Side-chain replacements in a nanobody modelled against EthD

Target, the ethyl tert-butyl ether degradation protein EthD from Stenotrophomonas chelatiphaga (possibly one domain of it): MLVSYAGRLGDRFDREYYMTRHIPMVEEAWMPLGLQSTDVLFSANGDQEIAAVCLCKFKTEGAMHAALSAPETVAIMSDIERFTDIAPTRRILAGP

Starting nanobody: QVQLVESGGGSVQAGGSLRLSCAASGVISGIISMGWFRQAPGKQREFVAAIGSRGGATYYADSVKGRFTITRDNAKNTMYLQMDSLKPEDTAVYYCNALAFSEDTLFDNYWGQGTQVTVSS

The predicted pose of the binder on its target:
Amino acid sequence: MLVSYAGRLGDRFDREYYMTRHIPMVEEAWMPLGLQSTDVLFSANGDQEIAAVCLCKFKTEGAMHAALSAPETVAIMSDIERFTDIAPTRRILAGP
Amino acid sequence: QVQLVESGGGSVQAGGSLRLSCAASGVISGIISMGWFRQAPGKQREFVAAIGSRGGATYYADSVKGRFTITRDNAKNTMYLQMDSLKPEDTAVYYCNALAFSEDTLFDNYWGQGTQVTVSS
Repeated sequence: MLVSYAGRLGDRFDREYYMTRHIPMVEEAWMPLGLQSTDVLFSANGDQEIAAVCLCKFKTEGAMHAALSAPETVAIMSDIERFTDIAPTRRILAGP
Repeated sequence: QVQLVESGGGSVQAGGSLRLSCAASGVISGIISMGWFRQAPGKQREFVAAIGSRGGATYYADSVKGRFTITRDNAKNTMYLQMDSLKPEDTAVYYCNALAFSEDTLFDNYWGQGTQVTVSS
């Protein structure tokens, strides 16, 4: 699952909070449900449409759906406002 | 397309109990999780409890564990929050929340209008 925060230089996105607080929260909640890794990238120079992306790799598609439907996900989603005003989007991707 | 209506708020003395209800209506088939948040005057909205639509799994904020119980009646599309051993610190407006799947965003968020809970010492 690819999570994207569309935005530009000047849009609020607290990278330090995201990496040190939000991502650890996501890992704590979703690793027991089959999350394997989180790979985060930020916009390199700020003139692009993307402020941040996170590639969330799950063991199976079933594990991904279980995590998205878990009650812990309510808390994860409520934490977004602490680091950004950008609404995240998602894409479901398959590996090779 | 989802409407949430809270009820059951009111005033109680410390140590008392209240039961909040949240009735969901509209296009509810896409709801995957529901929860309660609260906001005290001058504070940020904080998470209280959540329940998944499948399996009934629950999750609580540390400040309410052992005192609050979230349940769901799927036949009535209604979520409940049983609040026991209430403290003055629990005084807040309580908001119902629902997460639904969306094609354009990670989730669509739906919020109720809130119900006041006041706990006097």

The site was a helical stretch of the target, roughly L68 to R82, plus the nearby segment around R90. The binder met it with all three CDRs and with framework residues F37, Q44 and F47. Numbering is sequential along each chain rather than by an antibody scheme, and replacements always refer to the binder. All structures and binding effects here were predicted by computation, and none was measured. Each design was made from, and compared with, the best one so far, the incumbent.

1. A57L+F101H. A57 in CDR2 rested on target P71, and F101 in CDR3 on target L68 and R90. By prediction, the pair left the binder holding the target far less tightly. No reliable pose emerged. Histidine is smaller and more polar than phenylalanine and may have suited the leucine poorly, though added bulk at 57 could also have contributed.

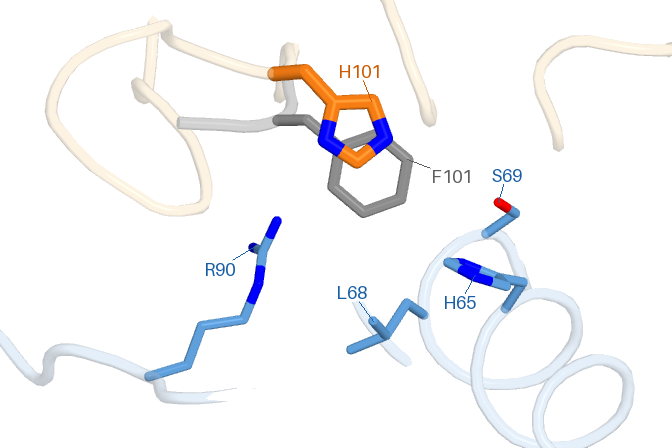
F101H overlaid on the earlier pose near target H65, L68, S69 and R90, with the old side chain gray, the new one orange and target residues blue. Throughout, dashed lines are the polar contacts of just the one model drawn; the description keeps to bonds found in a majority of the models.

2. S33A+F101E. S33 in CDR1 hydrogen-bonded to the backbone of target S69 and A70, while F101 lay against target L68 and R90. The variant's predicted grip was much looser than before, and its placement was uncertain. Glutamate might seem a natural partner for arginine, but it probably could not replace a ring packed against leucine.

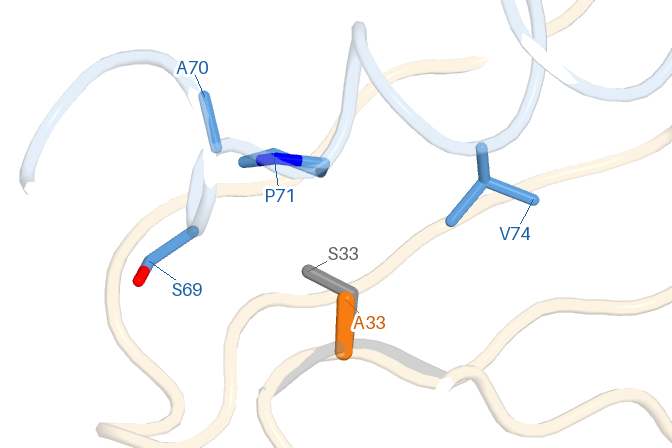
S33A overlaid on the earlier pose near target S69, A70, P71 and V74.

3. Y59D+L99Y. Y59 in CDR2 covered target P71, E72 and A75, and L99 in CDR3 sat on target T73, V74 and M77. The computed binding call was a loss, with no dependable pose. Aspartate may have been repelled by target E72, or tyrosine's hydroxyl may have been unwelcome in a largely nonpolar patch.

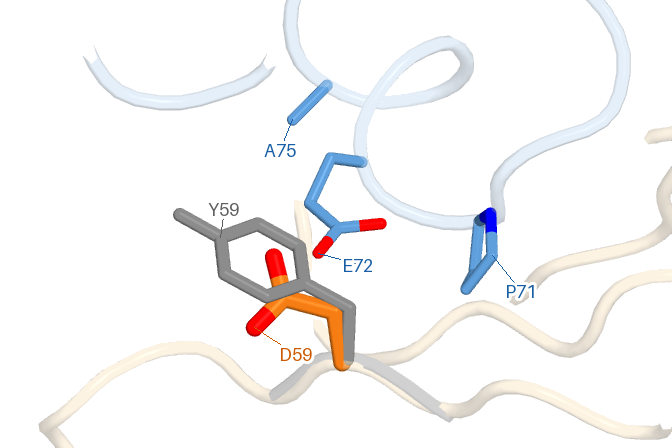
Y59D overlaid on the earlier pose near target P71, E72 and A75.

4. S102F+F107L. In CDR3, S102 only grazed target R90, whereas F107 packed against target L68, T73 and M77. Carrying both, the modelled complex appeared less stable than the incumbent. Without a trustworthy structure the cause stayed open, though a large ring at 102 might have disturbed the loop.

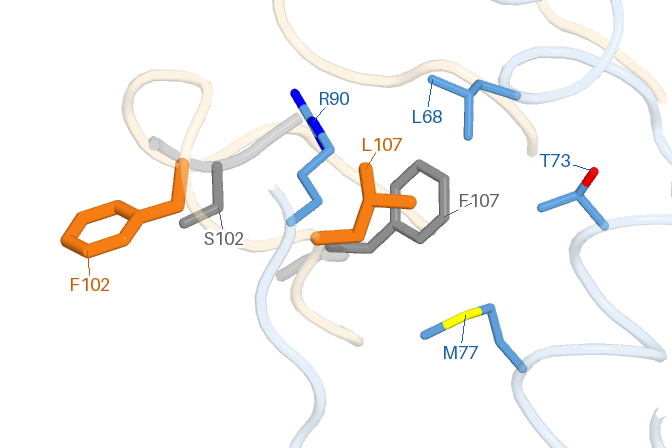
F107L and S102F overlaid on the earlier pose near target L68, T73, M77 and R90.

5. T105D+L106I. T105 in CDR3 skimmed target P88, T89 and R90. L106 leaned on target M77, P88 and R90, and its backbone hydrogen-bonded to the latter two. The prediction was that the binder probably held on less tightly, and no clear pose was found. Isoleucine branches close to the backbone and may have strained those bonds, but the new charge was not tested separately.

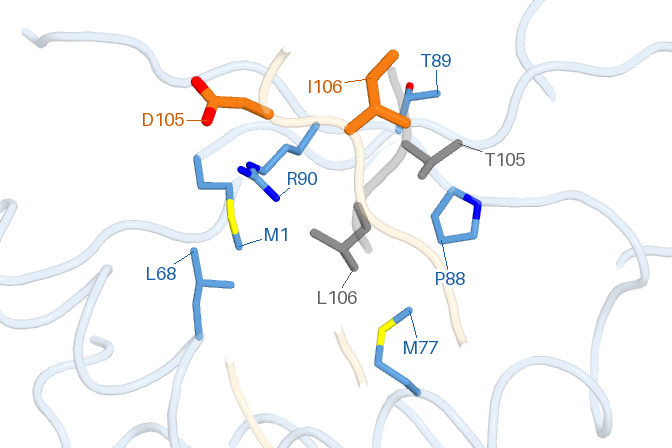
L106I and T105D overlaid on the earlier pose near target M77, P88, T89 and R90.

6. S33A+R54T. S33 bonded to the backbone of target S69 and A70, and R54 in CDR2 had no lasting target contact. This variant's predicted grip was tighter than before, and it became the incumbent. A33 just brushed target V74, and T54 made no steady contact, so the contacts did not explain the gain. Evidently the serine's hydrogen bonds were dispensable here, which pointed toward F101E as the trouble in design 2.

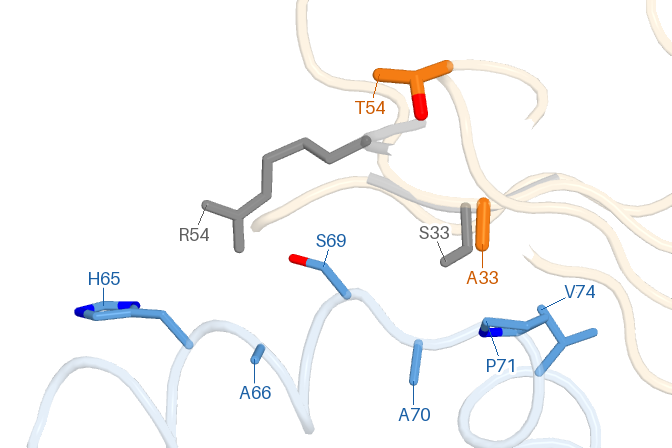
S33A and R54T near target H65, A66, S69, A70, P71 and V74.

7. G52S+L99F. G52 in CDR2 lay at the edge of target P71, and L99 contacted target T73, V74 and M77. The predicted binding call was essentially no change, so the incumbent stayed. S52 lightly touched target S69 and P71, while F99 kept only target T73. Binder F107 traded target L68 and T73 for I80, suggesting that CDR3 had repacked around the extra ring without net benefit.

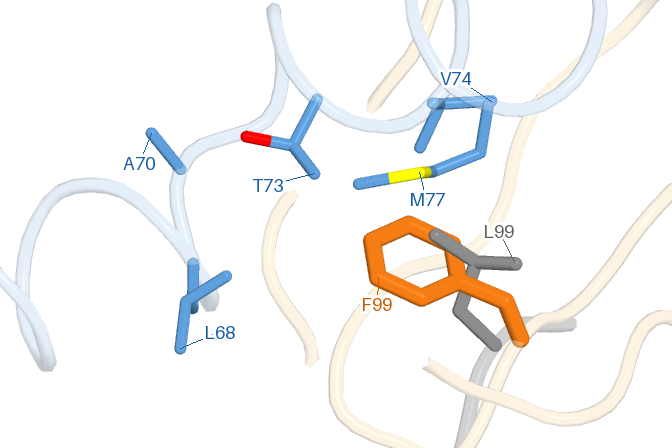
L99F near target L68, A70, T73, V74 and M77.

8. T105G+N109Q. T105 made glancing contact with target A87 through R90, and N109 in CDR3 had no steady partner. With these, the modelled complex appeared about as stable as the incumbent, which was retained. G105 only brushed target R90, while the longer Q109 reached target M77, packing against it and hydrogen-bonding to its backbone. That may have offset the flexibility of glycine, or neither change mattered much.

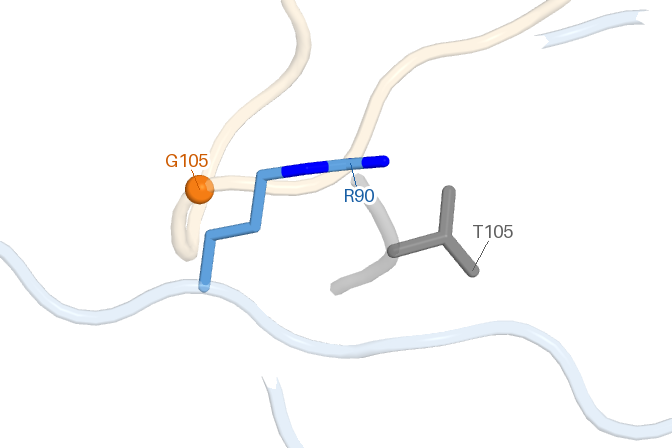
T105G near target R90, with the old binder overlaid on the new pose.

9. Y59K+F107L. Y59 spanned target P71, E72 and A75, and F107 rested on target L68, T73 and M77. In the model, the binder held the target about as tightly, and the pair was not kept. K59 retained target P71 and E72, where its long, positively charged side chain plausibly fitted. L107 packed against target M77 and R90, with a backbone hydrogen bond to R90. Binder I32 and L106 picked up target L68, and L106 also reached target M1, so neighbours seemed to compensate for the missing ring.

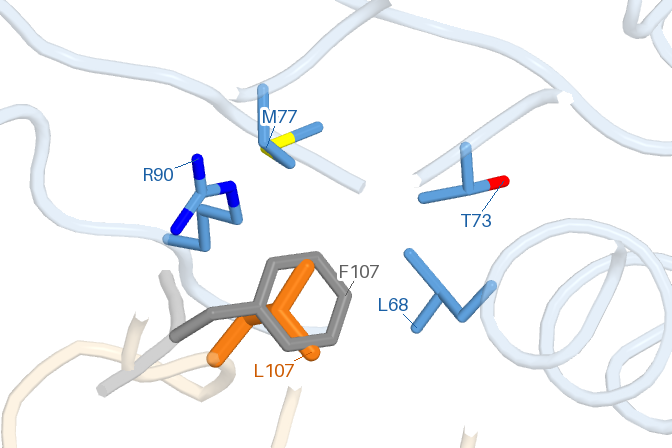
F107L near target L68, T73, M77 and R90.

10. G52W+F107A. G52 was marginally in contact with target P71, while F107 sat against target L68, T73 and M77. The variant's computed grip was far looser than before, with no credible pose. Alanine would leave a much bigger gap than leucine had, and tryptophan may not have fitted where serine did. Either could have been enough.

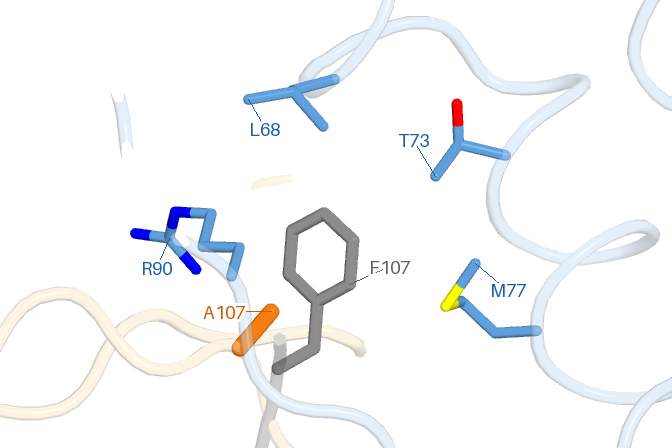
F107A overlaid on the earlier pose near target L68, T73, M77 and R90.

11. L106E+F107L. L106 contacted target M77, P88 and R90, with backbone bonds to the last two, and F107 covered target L68, T73 and M77. The predicted call was a large loss, and the binding mode was unresolved. Since F107L had been tolerated in design 9, suspicion fell on burying glutamate against methionine and proline, or on weakening two adjacent hydrophobic contacts together.

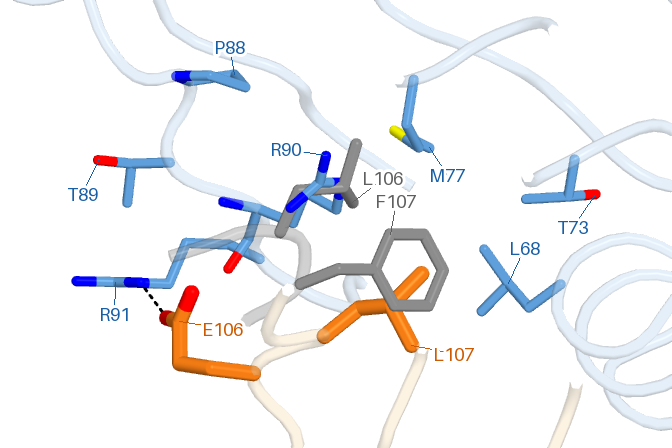
F107L and L106E near target L68, T73, M77, P88, T89, R90 and R91.

12. M34Q+G35F. Both CDR1 residues made only slight contact with target V74. Carrying this pair, the modelled complex appeared far less stable than the incumbent and had no well-defined pose. Residue 34 usually points into a nanobody's core, where glutamine would fit poorly, and a ring at 35 may have crowded the target helix.

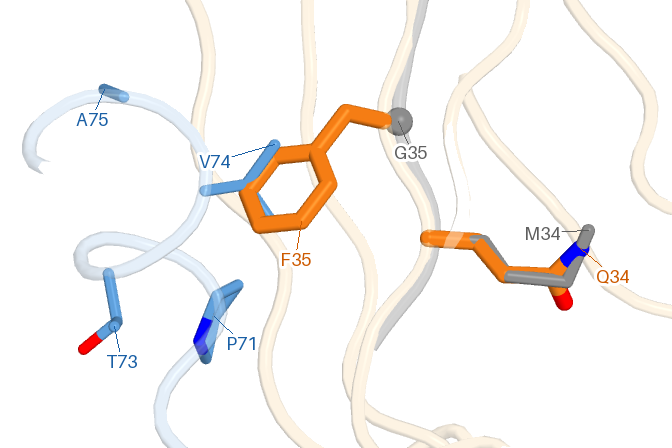
G35F and M34Q overlaid on the earlier pose near target P71, T73, V74 and A75.

13. I32T+I51H. I32 in CDR1 by now only skimmed target L68 and S69, and I51 in CDR2 grazed target P71. The pair was predicted to leave the binder holding the target more tightly, and it was carried forward. T32 settled against target S69, while H51 remained peripheral. A small polar side chain plausibly suited the serine better, although the two replacements could not be credited separately.

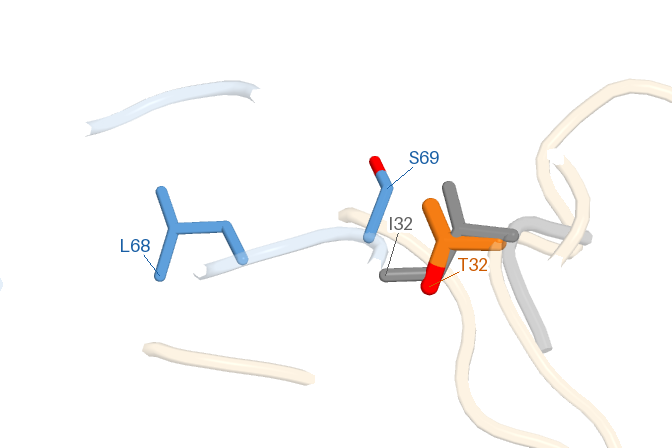
I32T near target L68 and S69.

14. A57N+D104W. A57 rested on target P71, and D104 in CDR3 brushed target T89. The predicted grip was neither appreciably tighter nor looser, and the incumbent stood. N57 kept the proline contact, and W104 merely skimmed target T89, R90 and R91. Binder L106 gained target V3 but lost its backbone bond to target R90. The tryptophan apparently found nowhere to bury its ring.

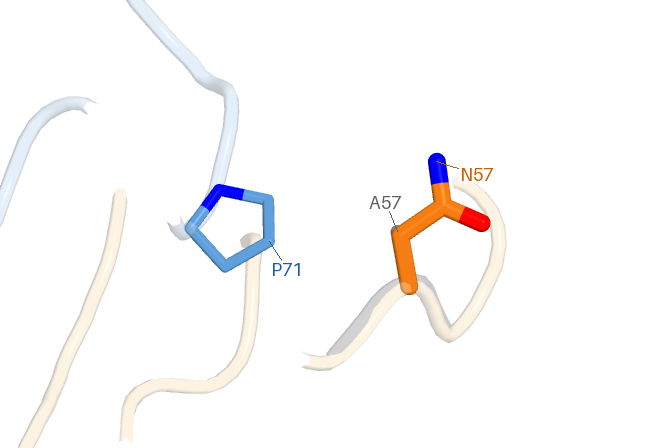
A57N near target P71.

15. G35V+F101V. G35 lay just within reach of target V74, and F101 packed against target L68. The computed call was a heavy loss, with no reliable placement. Valine may have been too large at 35, too short at 101, or both. Each position had already featured in a steep predicted drop.

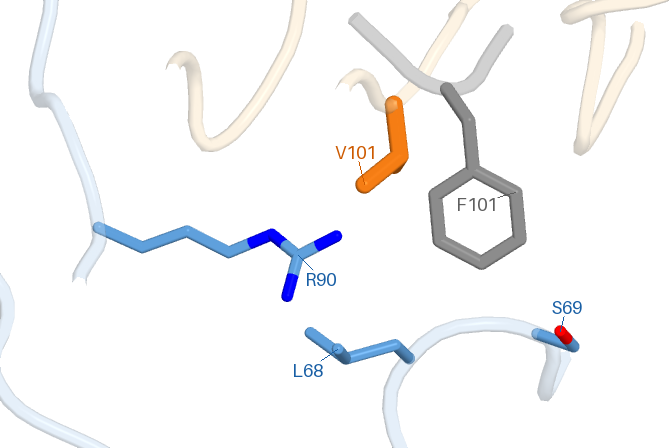
F101V near target L68, S69 and R90.

16. S53L+T54V. In CDR2, S53 lightly touched target S69, and T54 had no persistent contact. With both replaced, the modelled complex appeared about as stable as the incumbent, so neither was adopted. L53 had no steady contact, while V54 moved against target S69. One small contact seemed to have been exchanged for another.

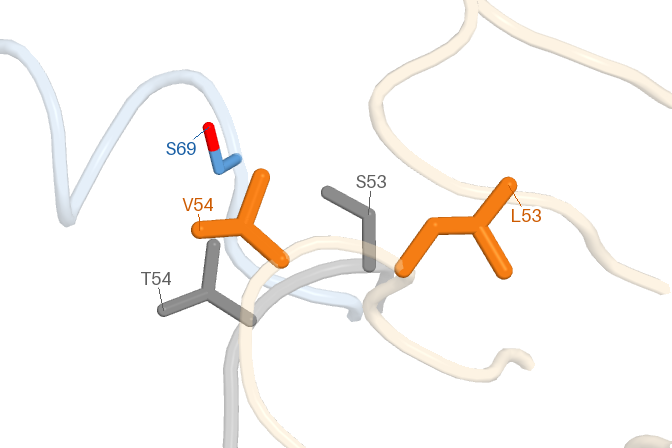
T54V and S53L near target S69.

17. S53L+L99R. S53 grazed target S69, and L99 was seated on target T73, V74 and M77. This pair was predicted to leave the binder attached far less tightly, and no convincing pose emerged. S53L had been tolerated in design 16, making L99R the likelier cause. Its charge would have faced a mostly nonpolar patch with nothing to pair with.

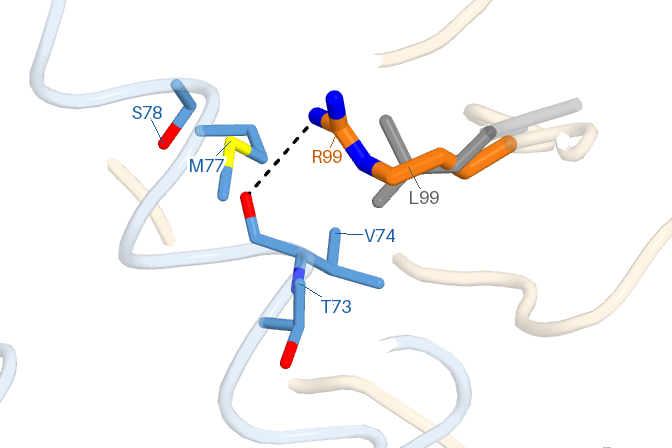
L99R near target T73, V74, M77 and S78.

18. I28T+N109D. I28 in CDR1 had no steady target contact, and N109 only brushed target M77. The variant's predicted grip was tighter than before, and it became the incumbent. T28 still had no lasting contact, but D109 formed a salt bridge with target R90. Binder T32 and S53 gained hydrogen bonds to the backbone of target L68 and S69, respectively, and F101 gained target H65. Meanwhile, binder S102 lost a backbone bond to target R90, and L106 lost both target M77 and its bond to P88. The charge pair was a plausible contributor, but it came with a wider rearrangement and a second replacement.

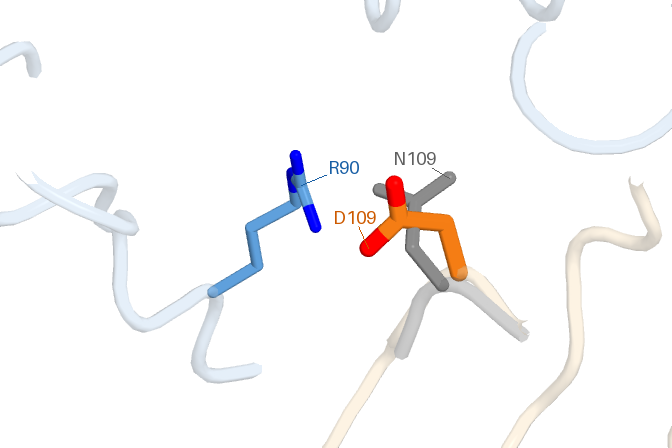
N109D near target R90, with the old binder overlaid on the new pose.

19. S53G+F101L. S53 shared a backbone hydrogen bond with target S69, and F101 now touched target H65, L68 and I92. The predicted binding call was a large loss. G53 preserved the backbone bond, but L101 kept only target L68. Binder F107 gained target T73, while the salt bridge from binder D109 to target R90 disappeared. The ring probably spanned a patch that leucine could not, helping to position CDR3, though glycine's flexibility could not be excluded.

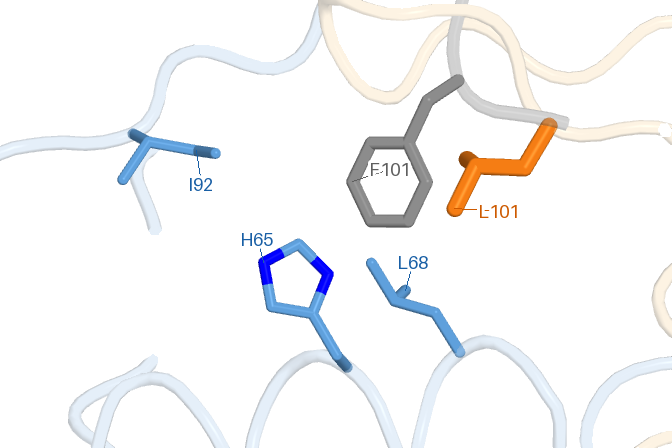
F101L near target H65, L68 and I92.

The best overall was design 18, carrying I28T+I32T+S33A+I51H+R54T+N109D. It was predicted to bind far better than the start, with a confidently modelled interface.

Final nanobody: QVQLVESGGGSVQAGGSLRLSCAASGVTSGITAMGWFRQAPGKQREFVAAHGSTGGATYYADSVKGRFTITRDNAKNTMYLQMDSLKPEDTAVYYCNALAFSEDTLFDDYWGQGTQVTVSS

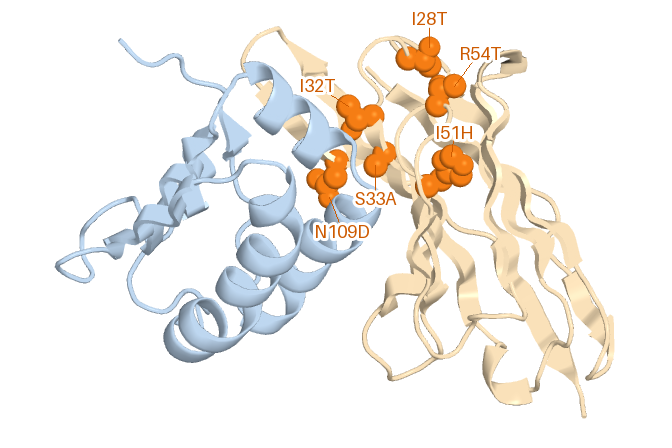
The whole final complex, with the target pale blue, the binder pale orange and side chains that differ from the start as orange spheres.

The predictions favored a hydrophobic centre in CDR3: L99 on target T73, V74 and M77, F101 on target H65, L68 and I92, and F107 on target L68, M77 and R90. Every design replacing F101 dropped sharply, although each carried a second replacement. Binder 99 tolerated phenylalanine and 107 tolerated leucine, each in one pairing. Binder F37, F47, A50, A57 and Y59 covered the helix face formed by target P71, E72, V74, A75 and S78, though the first three were never varied.

Around that centre, the models favored polar contacts with defined partners. Binder T32 and S53 bonded to the backbone of target L68 and S69, and the backbones of binder T105 and F107 paired with target I92 and R90. Binder D109 bridged to target R90, while the untouched framework Q44 and R45 engaged target R82 and E81.

On this evidence, the predictions favored keeping binder 35 and 52 small, and avoiding charge at 99, 101 or 106, alanine at 107, and loss of the phenyl ring at 101.